# Fitting a Small Binder to a Bacterial Immunity Protein

How does a small protein hold on to a surface where charges, polar groups and greasy side chains sit side by side? Covering a polar group costs it its water, so the binder has to offer something in return. That is the problem posed by our target, a bacterial Immunity protein 30 domain-containing protein. Every structure and effect here is an unverified prediction from a structural model.

Target sequence: MDKNNHIQQLINSRKLSTNEEYELFEGALQALHMSISIDDIADICKAFCDDTKDDEVMFGIIHLIEQLQGEEYLKTIAICTPDMKDAHDWAMTLNKRIINSQKYFEKYIEIIGELEKDYKEKILKLLVDVKNDNPKRFGNKIDMLIERTE

The starting binder, 73 residues long: MSLEEKLEELFKRYIKAKDYDADDYDELLEELVAFVRENKDKFGEKEKEIIKDYMFYYPSQDLIEELKKVFAE

This is the structural model for those sequences.
Amino acid sequence: MDKNNHIQQLINSRKLSTNEEYELFEGALQALHMSISIDDIADICKAFCDDTKDDEVMFGIIHLIEQLQGEEYLKTIAICTPDMKDAHDWAMTLNKRIINSQKYFEKYIEIIGELEKDYKEKILKLLVDVKNDNPKRFGNKIDMLIERTE
Amino acid sequence: MSLEEKLEELFKRYIKAKDYDADDYDELLEELVAFVRENKDKFGEKEKEIIKDYMFYYPSQDLIEELKKVFAE
Repeated sequence: MDKNNHIQQLINSRKLSTNEEYELFEGALQALHMSISIDDIADICKAFCDDTKDDEVMFGIIHLIEQLQGEEYLKTIAICTPDMKDAHDWAMTLNKRIINSQKYFEKYIEIIGELEKDYKEKILKLLVDVKNDNPKRFGNKIDMLIERTE
Repeated sequence: MSLEEKLEELFKRYIKAKDYDADDYDELLEELVAFVRENKDKFGEKEKEIIKDYMFYYPSQDLIEELKKVFAE
């Protein structure tokens, strides 16, 4: 219950357009560092917002959920990020951070390859958007990932 | 610049470069790791607390693995 209240507080303050929203958002992040699990990530991702007034503060959500590193985190990101409709730029950012990780990129390819067809198609479509956003940086890695997972 | 101040500077630069996918992201990771390697024998409680706090609030698997190697040396 306290955890759900803090997640809702993040969502309600995500525009970060006032000092009150800033304080509510930062306070919820602080409280959640002690209590989240993998099952919370999908709900926490609702707090991402492309229209936020403060990208630097919104990175706090990424730092929070990245405390849950591992294979379950990677699978959750692959499933959740294609559905982030009002936070498409943040969905791409979460995936870029995985692609840039020397440790996790190979595991992410394996995880995506094992997804059910509908989930796989959604994440591959999002990864094409990542490639098109910066082809020099991500093109070769994403082309290889698509080849190995189709 | 003290060890404490330099360590915080390097962490802040690395985290921001990682967050914004800056071109110098890999160089900043290497710079932070090298600084820790070169100075770890001089670290007191302040520097150890800085590392602990940044790794707790800004986790990075790549950095965790590099720092594990440094402290095992």

Near the end of the binder's first helix, D19 forms a salt bridge with target R97, hydrogen-bonds to target H63 and joins Y20 against target F59. Binder D21 engages target N100 and R137. Binder residues 56 to 59 lie across target H33, M34, H63, E66 and Q67, while the fourth helix meets target S101, K103 and Y104.

Each step modifies the running best, initially this design, and is compared with it. Changes always refer to binder residues.

## The histidines and the stretch around target N100

With Y57D and Y58F, the binder is predicted to hold the target less firmly. F58 still rests on target H63, but D57 only grazes target H33, which the tyrosine lay against. Binder D62 also loses its hydrogen bond to target S101. The lost ring at 57 is a plausible cause, though the changes are not separated.

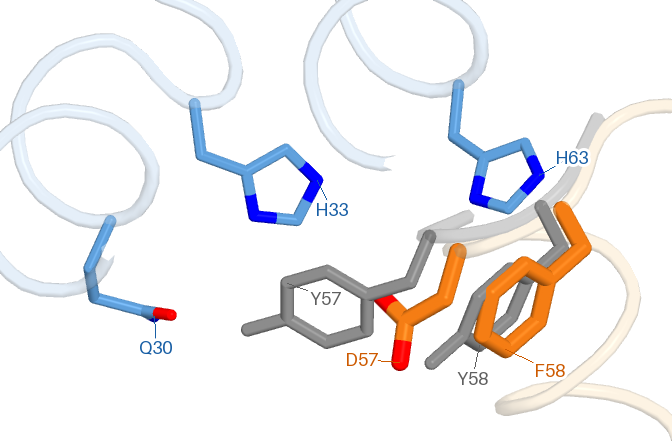
Y57D and Y58F near target Q30, H33 and H63, with old side chains gray, new ones orange and target residues blue. Each close-up shows one of several predicted models, with close polar atoms joined by dashes; a bond that most other predictions lack is treated as absent in the text.

Next, I15L and D62N sharply reduce predicted engagement, and the model cannot place the binder with confidence. I15 only brushed target H63, whereas D62 hydrogen-bonded to target S101. Asparagine lacks aspartate's charge and may be a poorer partner there, but either change could be responsible.

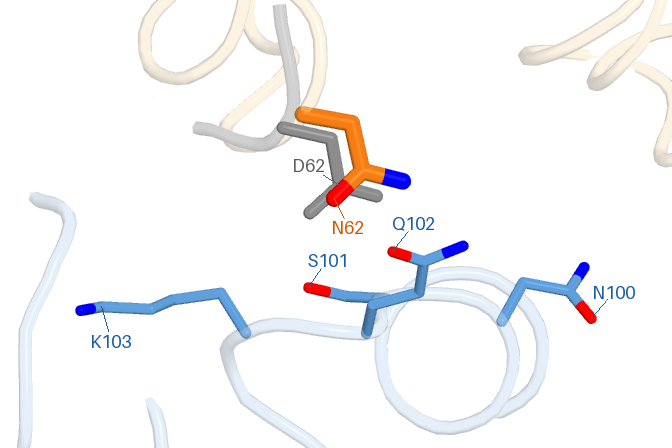
D62N, laid onto the earlier pose, beside target N100, S101, Q102 and K103.

The D26F variant, modelled with the target, seems a stronger binder. The aspartate in the second helix had no lasting contact. The phenylalanine settles against target N100, and binder Y25 now does too. An amide has a flat face that a ring can cover, which may explain the gain. This becomes the running best.

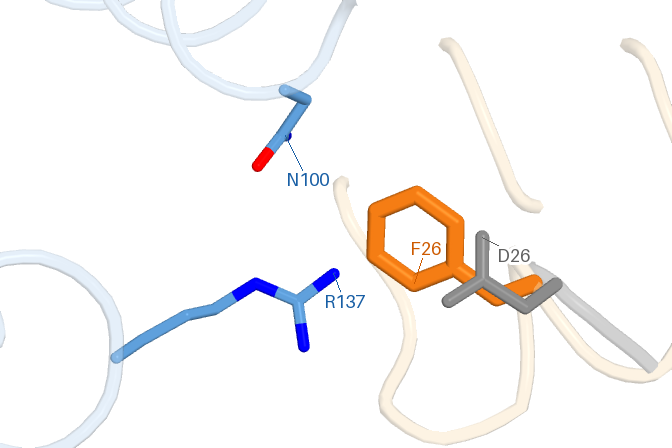
D26F with target N100 and R137.

## Around target M34 and Q67

For F56W with E65K, computed binding falls steeply, leaving no reliable pose. F56 sat against target M34, its backbone hydrogen-bonded to target Q67, and E65 formed a salt bridge with target K103. Tryptophan may crowd the first site, while lysine would turn the attraction at the second into repulsion.

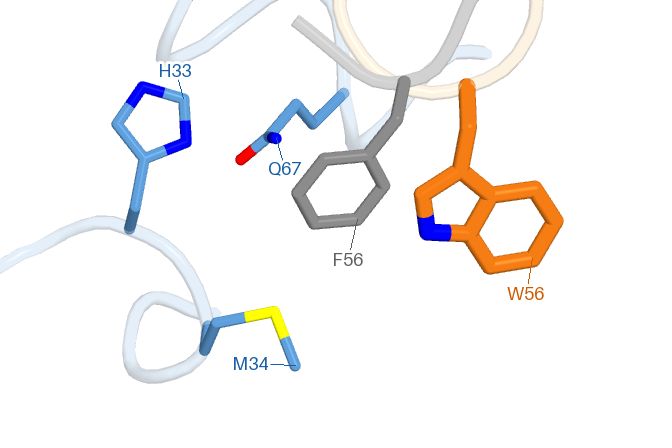
F56W, laid onto the earlier pose, near target H33, M34 and Q67.

With D23N, Y25R, F26M and F56Y, the binder is expected to grip far worse, and its placement is uncertain. D23 only skimmed target R137, but both rings on target N100 are replaced, and the ring on target M34 gains a polar hydroxyl. No single change can be blamed.

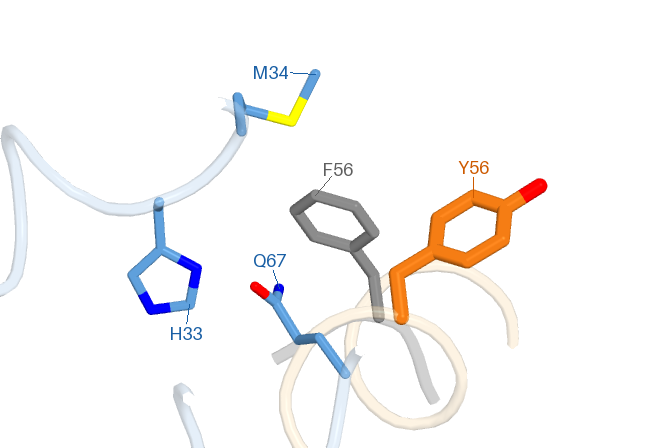
F56Y, laid onto the earlier pose, near target H33, M34 and Q67.

## Across target E66, R97 and R137

With K18R, the modelled binder holds the target about as firmly. The lysine lay against target R97 and hydrogen-bonded to it through the backbone. Arginine trades those contacts for a salt bridge with target E66, while staying near R97's like charge. The exchange seems even, and it is not kept.

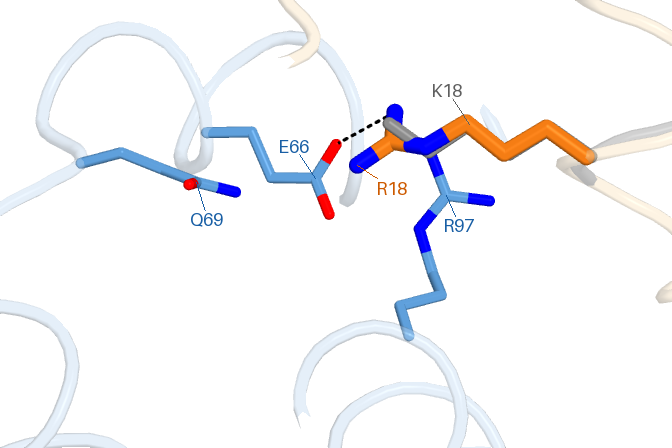
K18R among target E66, Q69 and R97.

Combining F11L, K18R, A22L and D53Y improves predicted engagement. R18 again pairs with target E66, L22 grazes target R137 as alanine did, and positions 11 and 53 make no lasting target contact before or after. Since K18R alone was neutral, the others presumably matter, but the contacts do not show how. All four join the running best.

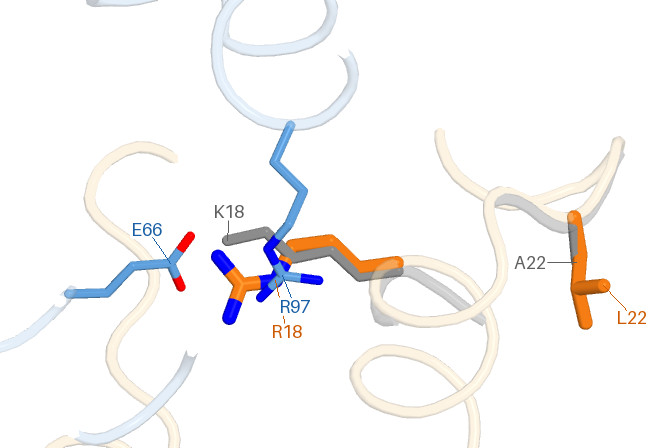
K18R and A22L with target E66 and R97.

The variant carrying Y20S, D21K, Y57Q and E65D looks a far weaker binder in the model, with no dependable pose. It strips the rings from target F59 and H33 and shortens the acid facing target K103. It also replaces D21, which bonded to target N100 and R137, with a lysine that R137 would likely repel.

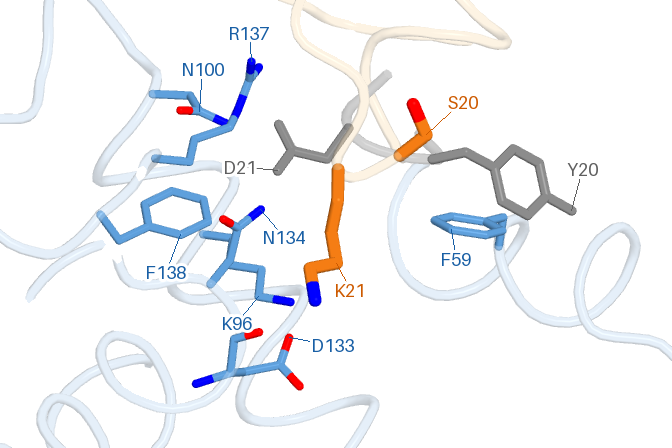
D21K and Y20S, laid onto the earlier pose, near target F59, K96, N100, N134, R137 and F138.

For R18L, Y20K, F56K and Q61Y, predicted binding decreases. Where Q61 leaned on target Y104, the tyrosine hydrogen-bonds to target E66 and Y73 and also nestles against Q69, I98, S101 and Y104. But L18 loses the salt bridge to target E66, K20 leaves target F59, and K56 hardly reaches target M34. Binder F26 also shifts from target N100 to Q102. The losses apparently outweigh whatever Y61 adds.

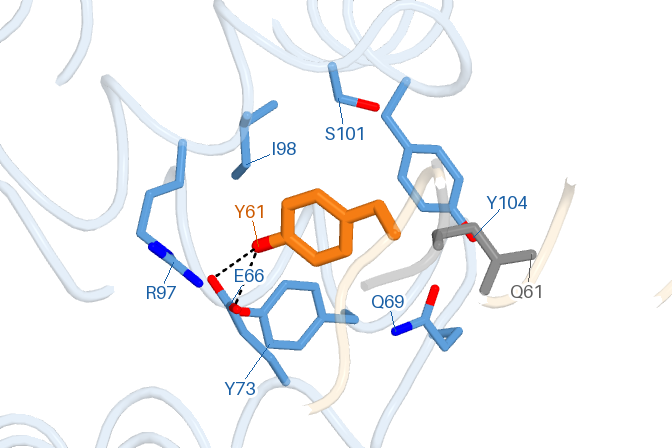
Q61Y among target E66, Q69, Y73, R97, I98, S101 and Y104.

With L22Q, Y57F, Y58L and E66S, the predicted grip is far worse, and no trustworthy pose emerges. Binder L22 and E66 were marginal neighbours of target R137 and Q102, respectively. The tyrosines made fuller contact with target H33 and H63, so losing a hydroxyl at 57 or the ring at 58 may matter, though neither is tested alone.

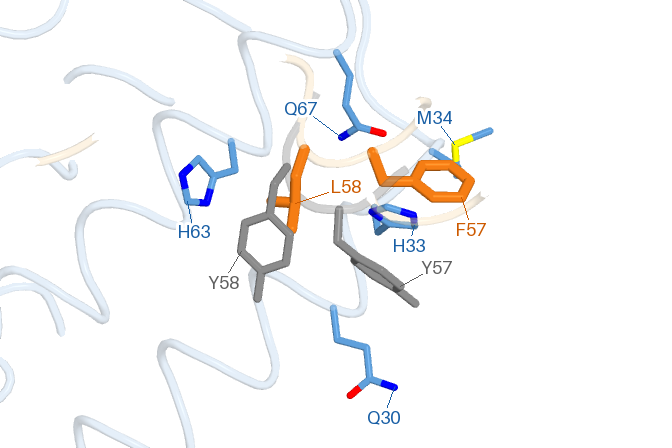
Y57F and Y58L, laid onto the earlier pose, near target Q30, H33, M34, H63 and Q67.

## The binder's first and second helices

With K42S, the binder is expected to hold on just as firmly. Neither side chain makes lasting contact with the target, so this second-helix charge seems dispensable. The running best stays.

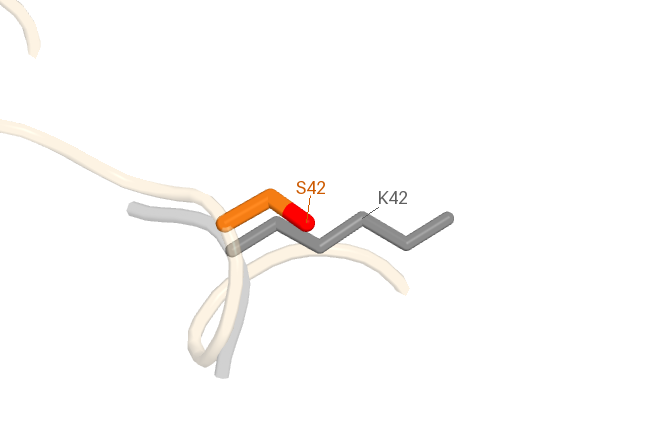
K42S, with no target residue close enough to draw.

K16R leaves predicted engagement comparable to the running best. It swaps one positive side chain for another at a first-helix position that does not engage the target, and it is not kept.

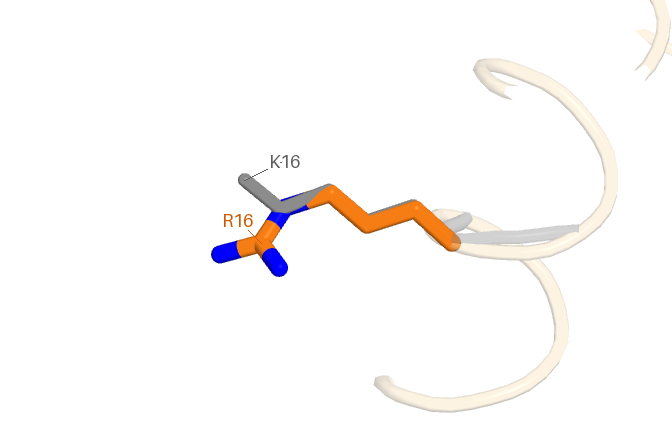
K16R, with no target residue close enough to draw.

## From target Y104 to F59 and N100

The Q61D variant is seemingly a far weaker binder, one the model cannot dock with confidence. Glutamine rested against target Y104. Aspartate is shorter and charged, and would sit in the neighbourhood of target E66. Since tyrosine here still allowed a pose, the site probably suits a longer, neutral side chain.

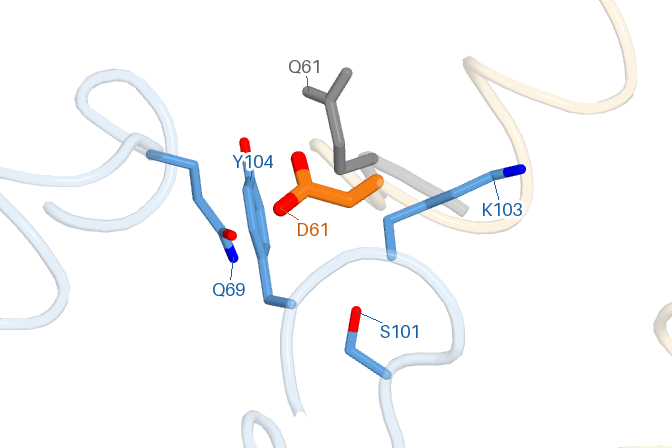
Q61D, laid onto the earlier pose, near target Q69, S101, K103 and Y104.

For Y20M with P59F, computed binding drops sharply and the pose becomes uncertain. Y20 lay against target F59, and binder P59 against target E66 and Q67. Methionine gives up ring-to-ring contact, while replacing proline adds bulk and may loosen the loop. Either could contribute.

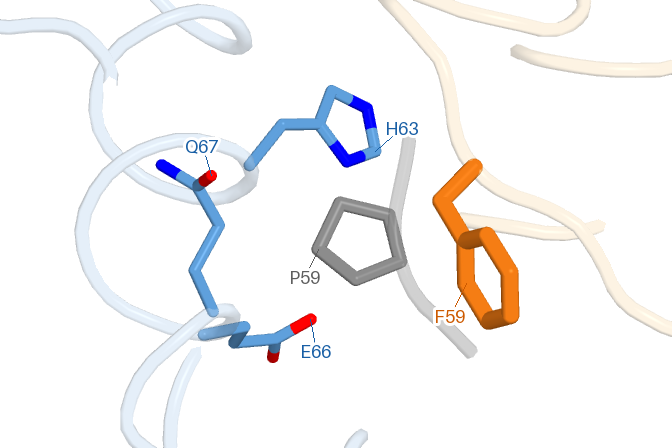
P59F beside target H63, E66 and Q67.

With D19E and D21E, the binder is predicted to grip far worse, again without a convincing pose. Both charges survive, but each side chain grows by a carbon. D19 bonded to target H63 and R97, and D21 to target N100 and R137, so at least one of these sites seems to need aspartate's exact reach.

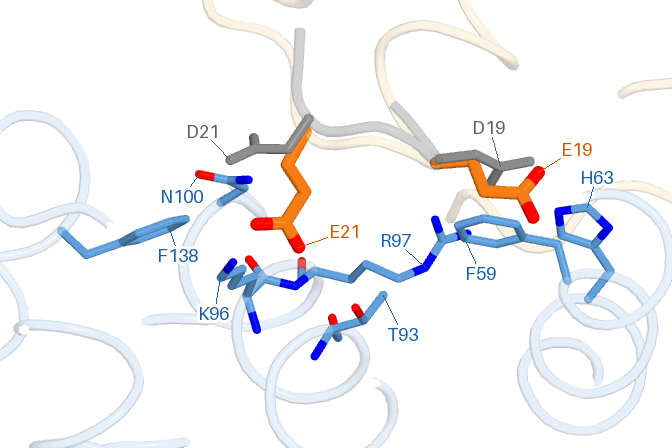
D19E and D21E, laid onto the earlier pose, near target F59, H63, R97, N100 and F138.

With K16R and Y25M, the modelled binder holds the target more firmly. R16 stays out of contact, and M25 lies on target N100 as the tyrosine did. Binder D21 swaps close packing on target R137 for a backbone hydrogen bond to it. K16R alone was neutral, so Y25M is the likely source, perhaps because a flexible side chain lets the nearby loop settle. Both are kept.

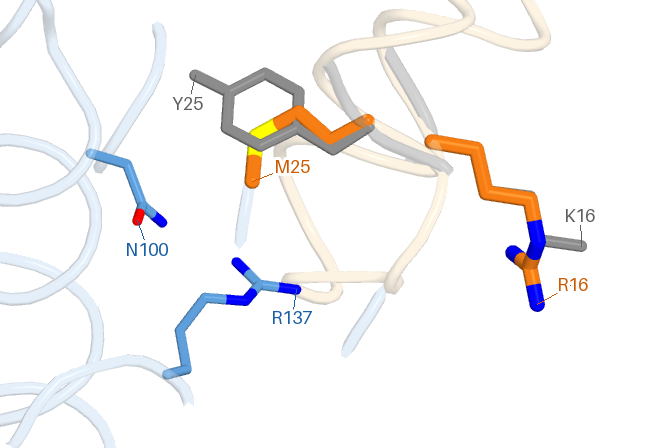
Y25M and K16R, with target N100 and R137.

## What this target wants

That design is the overall best, predicted to bind far better than the start through a confidently modelled interface. It carries F11L, K16R, K18R, A22L, Y25M, D26F and D53Y.

Final sequence: MSLEEKLEELLKRYIRARDYDLDDMFELLEELVAFVRENKDKFGEKEKEIIKYYMFYYPSQDLIEELKKVFAE

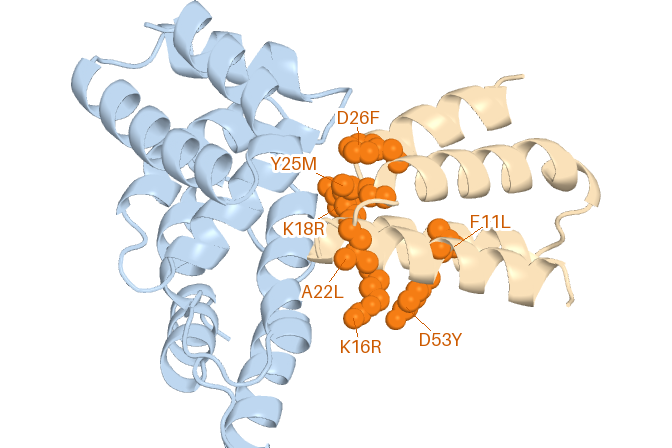
The final complex, with the target pale blue, the binder pale orange and side chains that differ from the start as orange spheres.

The predictions favor short acids at binder positions 19 and 21, facing target R97 and R137, with D23 also pairing with R137. They favor nonpolar cover for target N100, supplied by M25 and F26. Arginine at 18 can reach target E66, though alone it offers no predicted gain.

The best design also keeps rings at 20, 56, 57 and 58 against target F59, M34, H33 and H63, respectively, and proline at 59. In its fourth helix, neutral Q61 meets target Y104, D62 bonds to target S101, and E65 pairs with target K103. Most of these were changed only in groups, so their individual importance is uncertain.

The clearest things to avoid, on these predictions, are aspartate at 61 and lengthening both acids at 19 and 21. Positive charges facing target R137 or K103, and small or charged replacements for the rings, also look unpromising.